# Substitutions in a nanobody modelled against a Klebsiella N-acetyltransferase

The starting design was a 124-residue nanobody, modelled with all three of its binding loops (CDRs) against the MSMEG_0567/Sll0786 family nitrogen starvation N-acetyltransferase of Klebsiella pneumoniae. All structures and effects on binding were computational predictions, and none was measured.

Target sequence, possibly a single domain: MNDYAGYTIKWVTLPWEREQAYALRRQVFCREQGLFADDDRDEIDDHAHLLVALGCVAGWHDRVVGTVRIHQQSPGVWLGSRLAVDAAYRRQGQLGPTLIRLAVCSAHALGCEAFYAQVQQ

Starting design: QVQLQESGGGLVQTGGSLRLSCKASGRNFDIVIDAWSRQAPGKQREFVASIVSGDGRTYYSGSVKGRFTVSRDNAKETVYLQMNDLKPEDSAVYYCAALVNIYSGGRVDLSLYWGRGTQVTVSS

Predicted complex (target, then binder):
Amino acid sequence: MNDYAGYTIKWVTLPWEREQAYALRRQVFCREQGLFADDDRDEIDDHAHLLVALGCVAGWHDRVVGTVRIHQQSPGVWLGSRLAVDAAYRRQGQLGPTLIRLAVCSAHALGCEAFYAQVQQ
Amino acid sequence: QVQLQESGGGLVQTGGSLRLSCKASGRNFDIVIDAWSRQAPGKQREFVASIVSGDGRTYYSGSVKGRFTVSRDNAKETVYLQMNDLKPEDSAVYYCAALVNIYSGGRVDLSLYWGRGTQVTVSS
């Protein structure tokens, strides 16, 4: 039978969402890509706003499957960074672009005049 | 859906003060960001101020910083813009906007809503 897995995107409002976003970033940037040893956290995380995608199986949110952070680099200039997507959600190809679109929308609500996305390889 | 209603606009002398309000109403939503923008005739809409409802962080355009204060009453779902030391260049239609989580059928969507605007006119 079909196993449809969807997602919804929101700002982080709960501690478990934040902790799972950080865990997803560790999985992607440390374990998969080897860009950092044990943790990709930095001082930007002290000031950034965090968006998450929550996986939805049979209408239930069960875990963070995507995340991106945004912060203001200088007045009116915002950066999106640390875009991470769970491997199981990469085949759809839409979660990453959707996270970025909503990050841009969110930044503009906060006064963004120019938005830049930093993509890890 | 969510409806936003501005109030408090009007005519004021240079150096005066006004306080704008924006009340949100509707069902099954959480506001994440409240923002104020303004548009003067012949100009593009520009950002004025914003507040993040969860942690209270605020952002201001350079042209209003130090003169305007944004604040929020979470219980009333109302955001305020206190405008002090008003100048003729502050004359504009002021719009509130809200970025919200909308809940429906066990799912959540992030959506942006705008009010209809309220006129502020500062005379010399």

Numbering runs sequentially along each chain, without an antibody scheme, and residues belong to the binder unless labelled as target. In CDR1, Val32 and Ile33 lay against target Trp11. Ile33, framework Phe47 and the CDR2 residues Ser50 and Tyr59 surrounded target Leu110, at the end of a helix. Arg57 and Tyr59 hydrogen-bonded to target His49, while CDR3 reached target Thr8, Lys10, Trp11 and Ser106. Each variant was made from, and compared with, the best design up to that point, called the working design.

Variant 1. Ile33→Val was paired with Val108→Trp. Ile33 had touched target Trp11, Ala109 and Leu110, and Val108 target Thr8 and Lys10. Computed binding went up, and this became the working design. Val33 retained target Trp11 and Leu110, while Trp108 lay against target Lys10 and made a backbone hydrogen bond to target Thr8. Ser50 bonded to the backbone of target Leu110, and binder Leu110 paired backbones with target Ile9. Closer seating of CDR3 along the target strand may explain the gain.

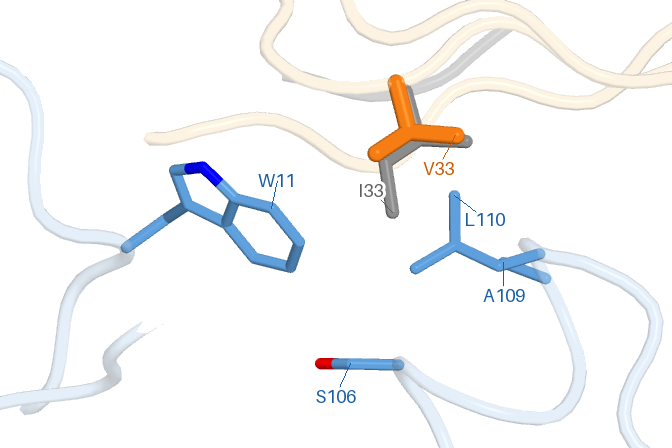
Ile33→Val near target Trp11, Ala109 and Leu110, with the old side chain gray, the new one orange and target residues blue. In every panel, a dashed line is a polar contact in that particular model; a bond that most other predictions lack is treated as absent in the text.

Variant 2. The substitutions were Asp30→Glu, Ser50→Arg and Tyr59→Ser. Asp30 had no steady contact, Ser50 met target Leu110, and Tyr59 supplemented its hydrogen bond by packing against target Gln72, Trp78 and Leu110. Computed binding fell sharply, and no reliable pose emerged. Arginine may have crowded position 50, while serine could not span the surface covered by tyrosine.

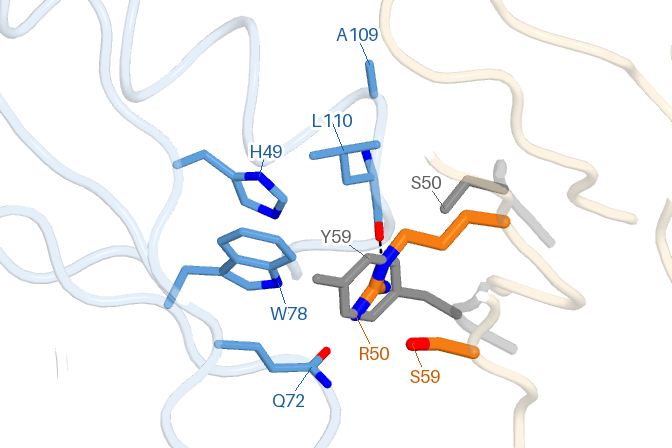
Ser50→Arg and Tyr59→Ser with target His49, Gln72, Trp78 and Leu110.

Variant 3. Val33→Lys, Tyr59→Phe and Asp109→Pro came together. Val33 had rested on target Trp11 and Leu110, Tyr59 had bonded to target His49, and Asp109 had grazed target Ile9. The set was predicted to be severely damaging, leaving the placement uncertain. A charge among nonpolar side chains, a missing hydroxyl and a constrained CDR3 backbone were all plausible causes.

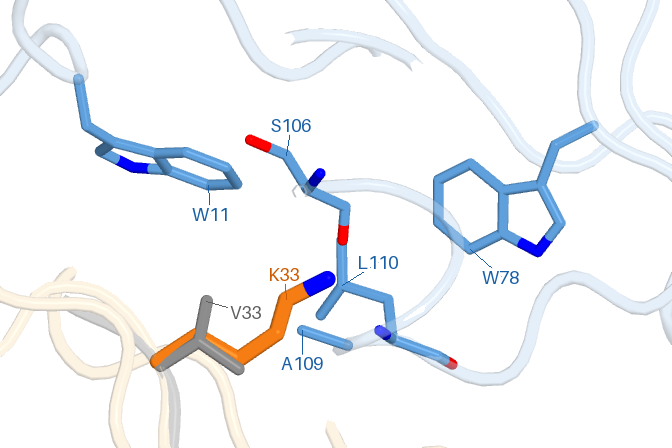
Val33→Lys, overlaid on the earlier pose, near target Trp11, Ala109 and Leu110.

Variant 4. Ser50→Trp and Arg107→Asn replaced residues that contacted target Leu110 and Thr8, respectively. Computed binding went far down, and the complex could not be modelled with confidence. Tryptophan was probably too bulky for the space against the helix end, although the change at 107 may have contributed.

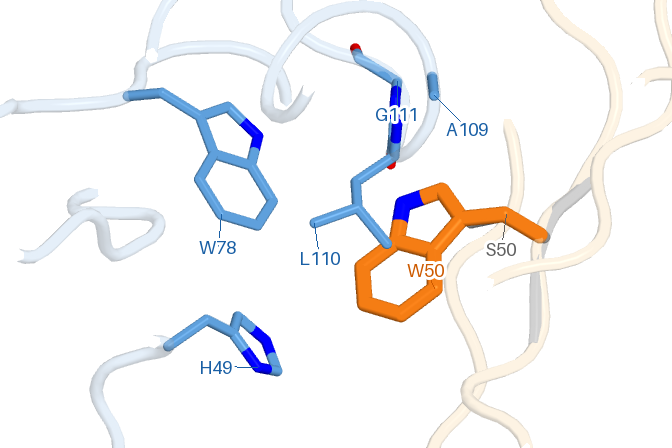
Ser50→Trp, superimposed on the earlier pose, beside target Ala109, Leu110 and Gly111.

Variant 5. Asp30→Tyr altered a position without lasting contacts, and Tyr59→Ala removed the ring lying against target Gln72, Trp78 and Leu110. The pair was predicted to be highly damaging, with no dependable pose. Alanine offers neither that packing surface nor a hydrogen bond to target His49, making it the likelier cause.

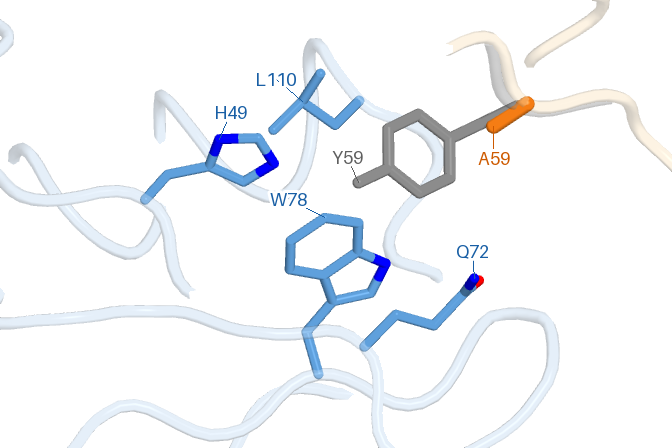
Tyr59→Ala, placed on the earlier pose, with target His49, Gln72, Trp78 and Leu110.

Variant 6. Val32→Met was combined with Leu110→Phe. Val32 had touched target Trp11, while binder Leu110 had touched target Leu51 and bonded to the backbone of target Ile9. The pair was predicted to be advantageous and was carried forward. The pose shifted, bringing Phe110 against the helical target residues Thr98, Arg101 and Leu102. Met32 packed against target Lys10 and Trp11, forming a backbone hydrogen bond to the latter. Val33 and Leu99 left target Trp11, but Val52 reached it, and Arg57 bonded to the backbone of target Ala48. The larger hydrophobic side chains appeared to support a fit that engaged strand and helix together.

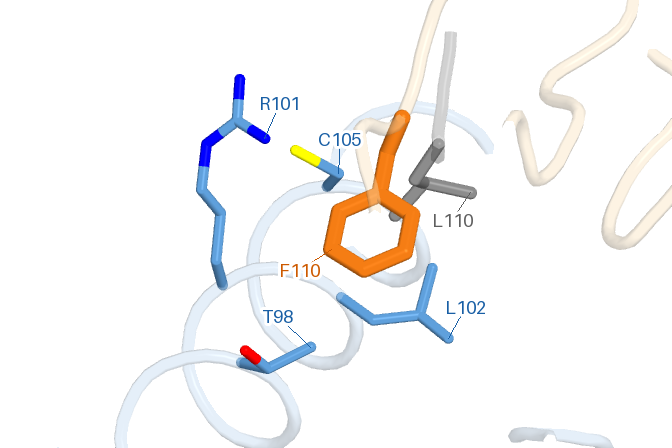
Leu110→Phe near target Thr98, Arg101, Leu102 and Cys105, with the old binder laid onto the new pose.

Variant 7. This variant carried Asp30→Gln, Val33→Phe and Leu99→Gln. Asp30 had no stable partner, Val33 sat against target Ser106, Ala109 and Leu110, and Leu99 against target Cys105 and Ser106. Computed binding dropped steeply. Phe33 added target Trp11, but both glutamines only brushed the target, and Arg57 lost its hydrogen bonds to target Ala48 and His49. Bulk at 33 and polarity at 99 may have loosened the fit along the helix.

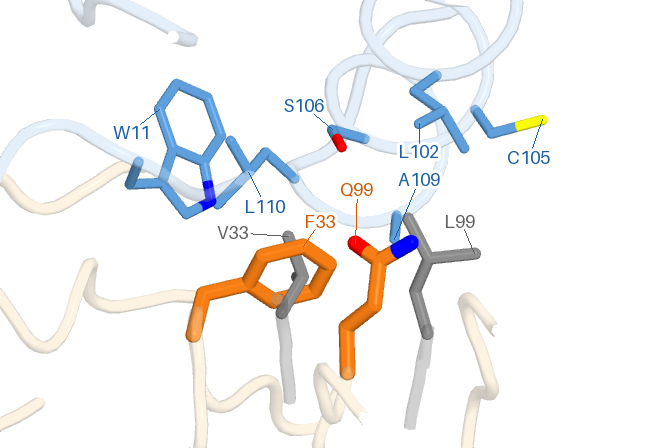
Val33→Phe and Leu99→Gln with target Trp11, Cys105, Ser106, Ala109 and Leu110.

Variant 8. Tyr59→Phe and Tyr103→Phe each removed a hydroxyl. Tyr59 had hydrogen-bonded to target His49, whereas Tyr103 had no steady contact. A large fall in computed binding followed. Phe59 preserved the ring's packing but could not form the bond, and Phe103 stayed clear of the target. Val52 also left target His49, and Arg107 approached the similarly charged target Arg101. The hydroxyl at 59 was the likeliest missing element, though it was not tested alone.

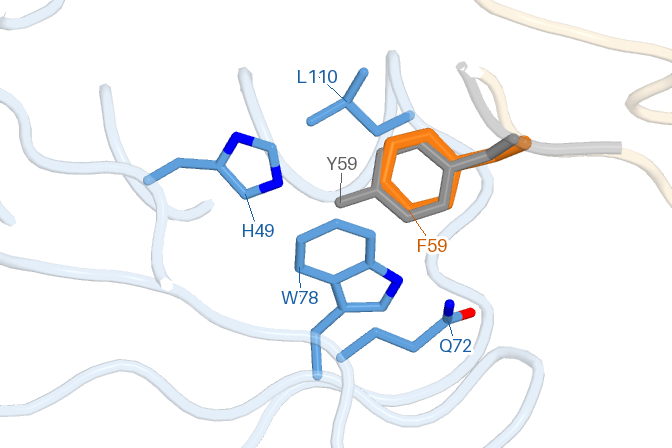
Tyr59→Phe among target His49, Gln72, Trp78 and Leu110.

Variant 9. Ser53→Gly, Tyr59→Arg and Leu112→His were introduced. Ser53 had skimmed target Trp11, Tyr59 had covered the patch around target His49 and Trp78, and Leu112 had no persistent contact. The prediction was one of severe damage, without a trustworthy pose. Arginine can donate hydrogen bonds, but its flexible, charged side chain was probably a poor substitute for the ring.

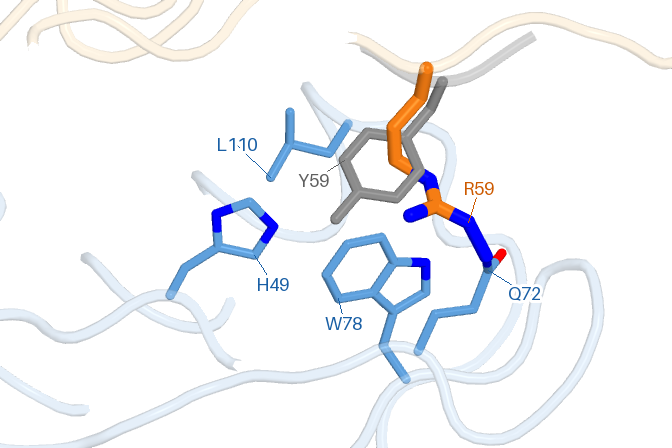
Tyr59→Arg alongside target His49, Gln72, Trp78 and Leu110.

Variant 10. Tyr59→Ile was paired with Leu99→Thr, altering the contacts with target His49 and Trp78 and with target Cys105 and Ser106, respectively. Computed binding went down markedly, and the placement was unresolved. Hydrophobicity alone seemed insufficient at 59, and the shorter, more polar threonine may also have covered the helix poorly.

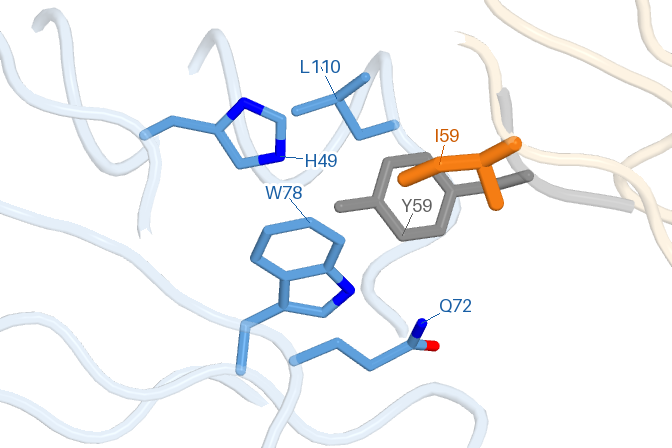
Tyr59→Ile and the neighboring target His49, Gln72, Trp78 and Leu110.

Variant 11. Val33→Tyr and Ser53→Trp enlarged two small residues. Val33 had packed against target Ser106, Ala109 and Leu110, and Ser53 had lightly touched target Trp11. The pair was predicted to be strongly damaging and gave no credible pose. Crowding was plausible at either site, and at 33 it would agree with variant 7.

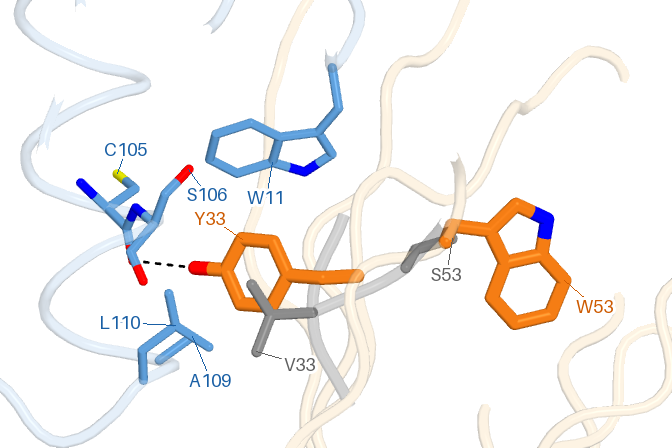
Val33→Tyr and Ser53→Trp near target Trp11, Ser106, Ala109 and Leu110.

Variant 12. The substitutions were Asp30→Asn, Asn101→Ile and Asp109→Phe. Asp30 had no regular partner, Asn101 bonded to the backbone of target Ile9, and Asp109 grazed target Arg101. The set was predicted to be tolerated, with essentially unchanged binding, and was not adopted. Ile101 only brushed target Ile9 and Leu102, Asn30 and Phe109 made no lasting contact, and Trp108 moved its packing from target Thr8 to Ile9. The Asn101 hydrogen bond therefore appeared dispensable, or its loss was offset.

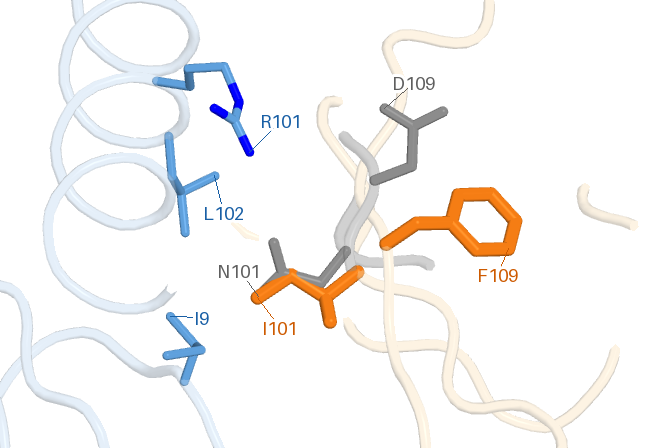
Asn101→Ile and Asp109→Phe with target Ile9, Arg101 and Leu102.

Variant 13. Ser53→Tyr accompanied the reversion Phe110→Leu. Ser53 had lain at the edge of target Trp11, and Phe110 against target Thr98, Arg101 and Leu102. Computed binding went down. In a shifted pose, binder Leu110 turned to target Trp11 and Leu51, Tyr53 found no steady partner, and Met32 and Ser50 lost their hydrogen bonds. The ring at 110 may have stabilized the previous orientation, but Tyr53 could also have disturbed it.

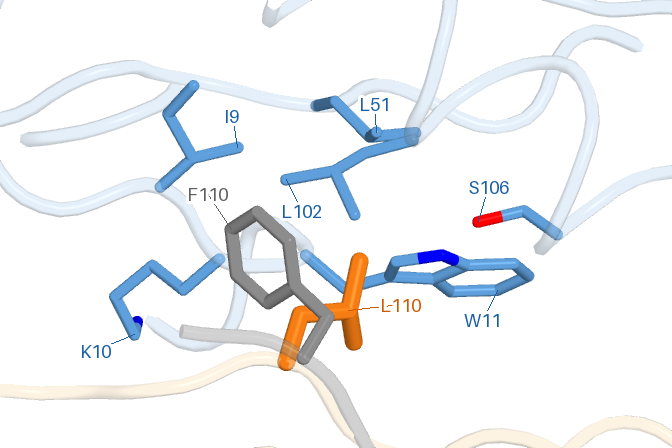
Phe110→Leu near target Ile9, Trp11, Leu51 and Leu102, with the old binder overlaid on the new pose.

Variant 14. Asp34→Met, Ser104→Gly and Ser111→Gly changed positions with no steady target contact. Computed binding went up, and the variant became the working design. The new residues also stayed off the target, so their own contacts did not explain the gain. Elsewhere, Tyr103 reached target Thr8 and Trp108 gained target Ile9 and Thr98, while Met32 released target Lys10. The glycines may have let CDR3 settle more closely, or methionine may have improved packing beneath it.

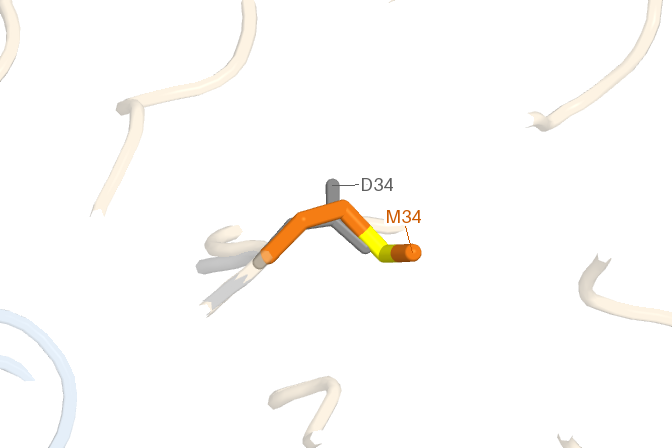
Asp34→Met, with no target residue near enough to be drawn.

Variant 15. Met32→Leu was combined with Ser50→Lys. Met32 had contacted target Trp11 and Leu102, and Ser50 had bonded to the backbone of target Leu110. The pair was predicted to be very damaging, and no reliable pose was obtained. Lysine fitted the pattern of arginine and tryptophan, suggesting little room at 50, so the effect of Leu32 remained unknown.

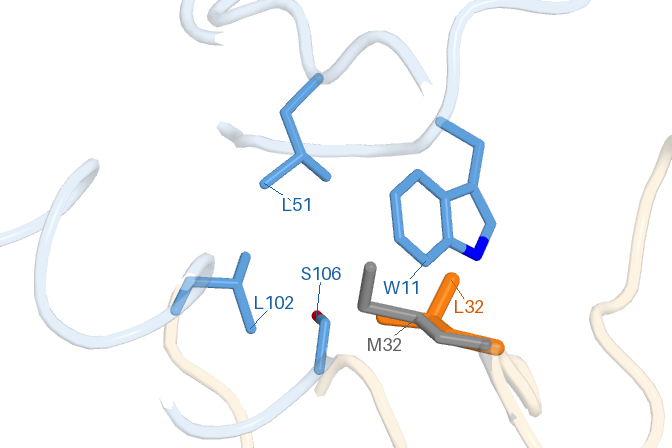
Met32→Leu, laid onto the earlier pose, with target Trp11, Leu51, Leu102 and Ser106.

Variant 16. Ser50→Ala, Tyr59→Asp and Gly106→Tyr were made together. Ser50 and Tyr59 had hydrogen-bonded to target Leu110 and His49, respectively, while Gly106 had no steady contact. Computed binding fell heavily. The pose moved, Ala50 scarcely reached target Leu110, and neither Asp59 nor Tyr106 held a contact. Trp108 gained a backbone bond to target Tyr7, but Met32 lost its bond to target Trp11, and Val52 left target His49 and Leu110. Loss of CDR2 anchoring was the probable cause.

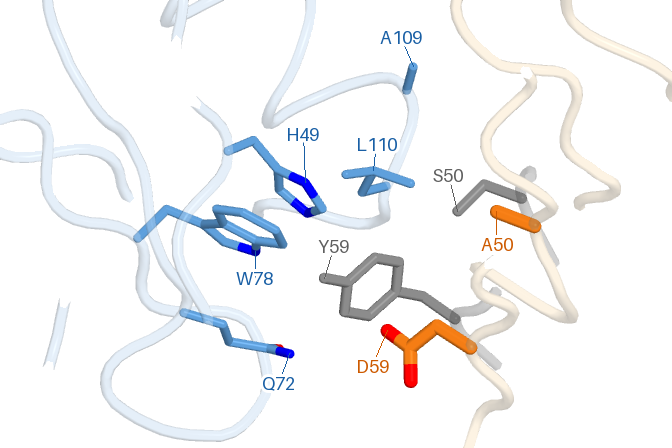
Tyr59→Asp and Ser50→Ala with target His49, Gln72, Trp78 and Leu110.

Variant 17. Ser53→Met and Gly106→Tyr replaced a serine bordering target Trp11 and a glycine with no lasting contact. Computed binding declined. Neither new side chain engaged the target, and despite some added packing elsewhere, Met32 and Ser50 lost their hydrogen bonds. The same bonds had disappeared in variant 13, suggesting that bulk at 53 unsettled the fit, although Tyr106 could have altered CDR3.

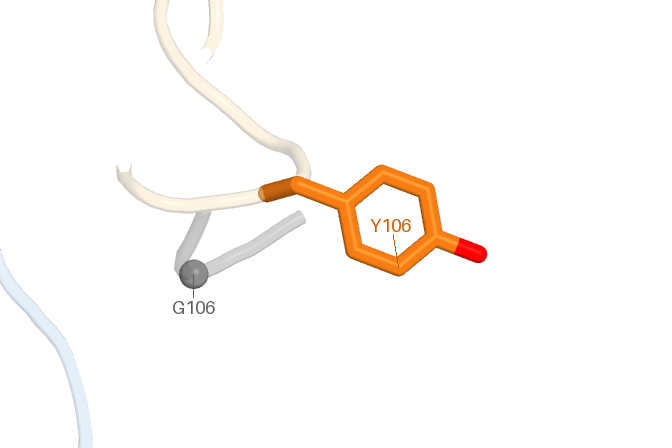
Gly106→Tyr, with the old binder laid onto the new pose and no target residue within drawing range.

The best design overall was variant 14, which carried Val32→Met, Ile33→Val, Asp34→Met, Ser104→Gly, Val108→Trp, Leu110→Phe and Ser111→Gly. Its computed binding was far above that of the starting design, and its interface was predicted with confidence.

Final design: QVQLQESGGGLVQTGGSLRLSCKASGRNFDIMVMAWSRQAPGKQREFVASIVSGDGRTYYSGSVKGRFTVSRDNAKETVYLQMNDLKPEDSAVYYCAALVNIYGGGRWDFGLYWGRGTQVTVSS

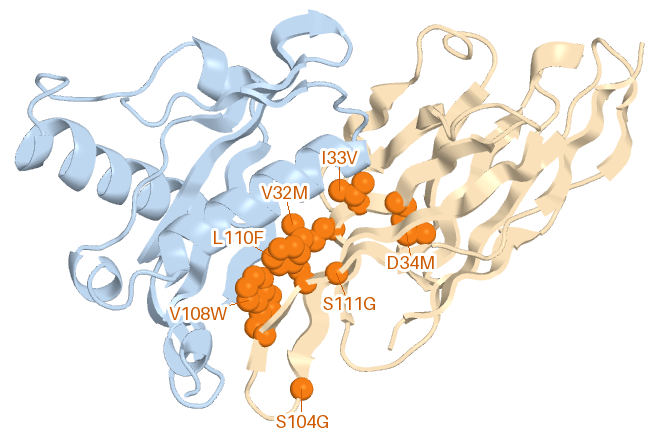
The whole final complex, with the target pale blue, the binder pale orange and side chains that differ from the start as orange spheres.

Because substitutions always came in groups, preferences at single positions remained inferences. The predictions most consistently favored tyrosine at 59, with its ring against target Gln72, Trp78 and Leu110 and its hydroxyl available to target His49. They also favored a small hydrogen-bonding serine at 50 and a compact aliphatic residue at 33, both against target Leu110. Phe47, Val52 and Arg57 supported this region but were never varied.

Across the target strand and helix, the predictions favored hydrophobic coverage: Met32 on target Trp11 and Leu102, Leu99 on target Leu102, Cys105 and Ser106, Trp108 bridging target Tyr7–Ile9 and Thr98, and Phe110 on target Arg101, Leu102 and Cys105. Met34 and glycines at 104 and 111 were favored as a set, apparently acting indirectly. The changes to avoid, on these predictions, were replacement of Tyr59 or Ser50, aromatic or charged residues at 33, polar residues at 99 and bulky ones at 53.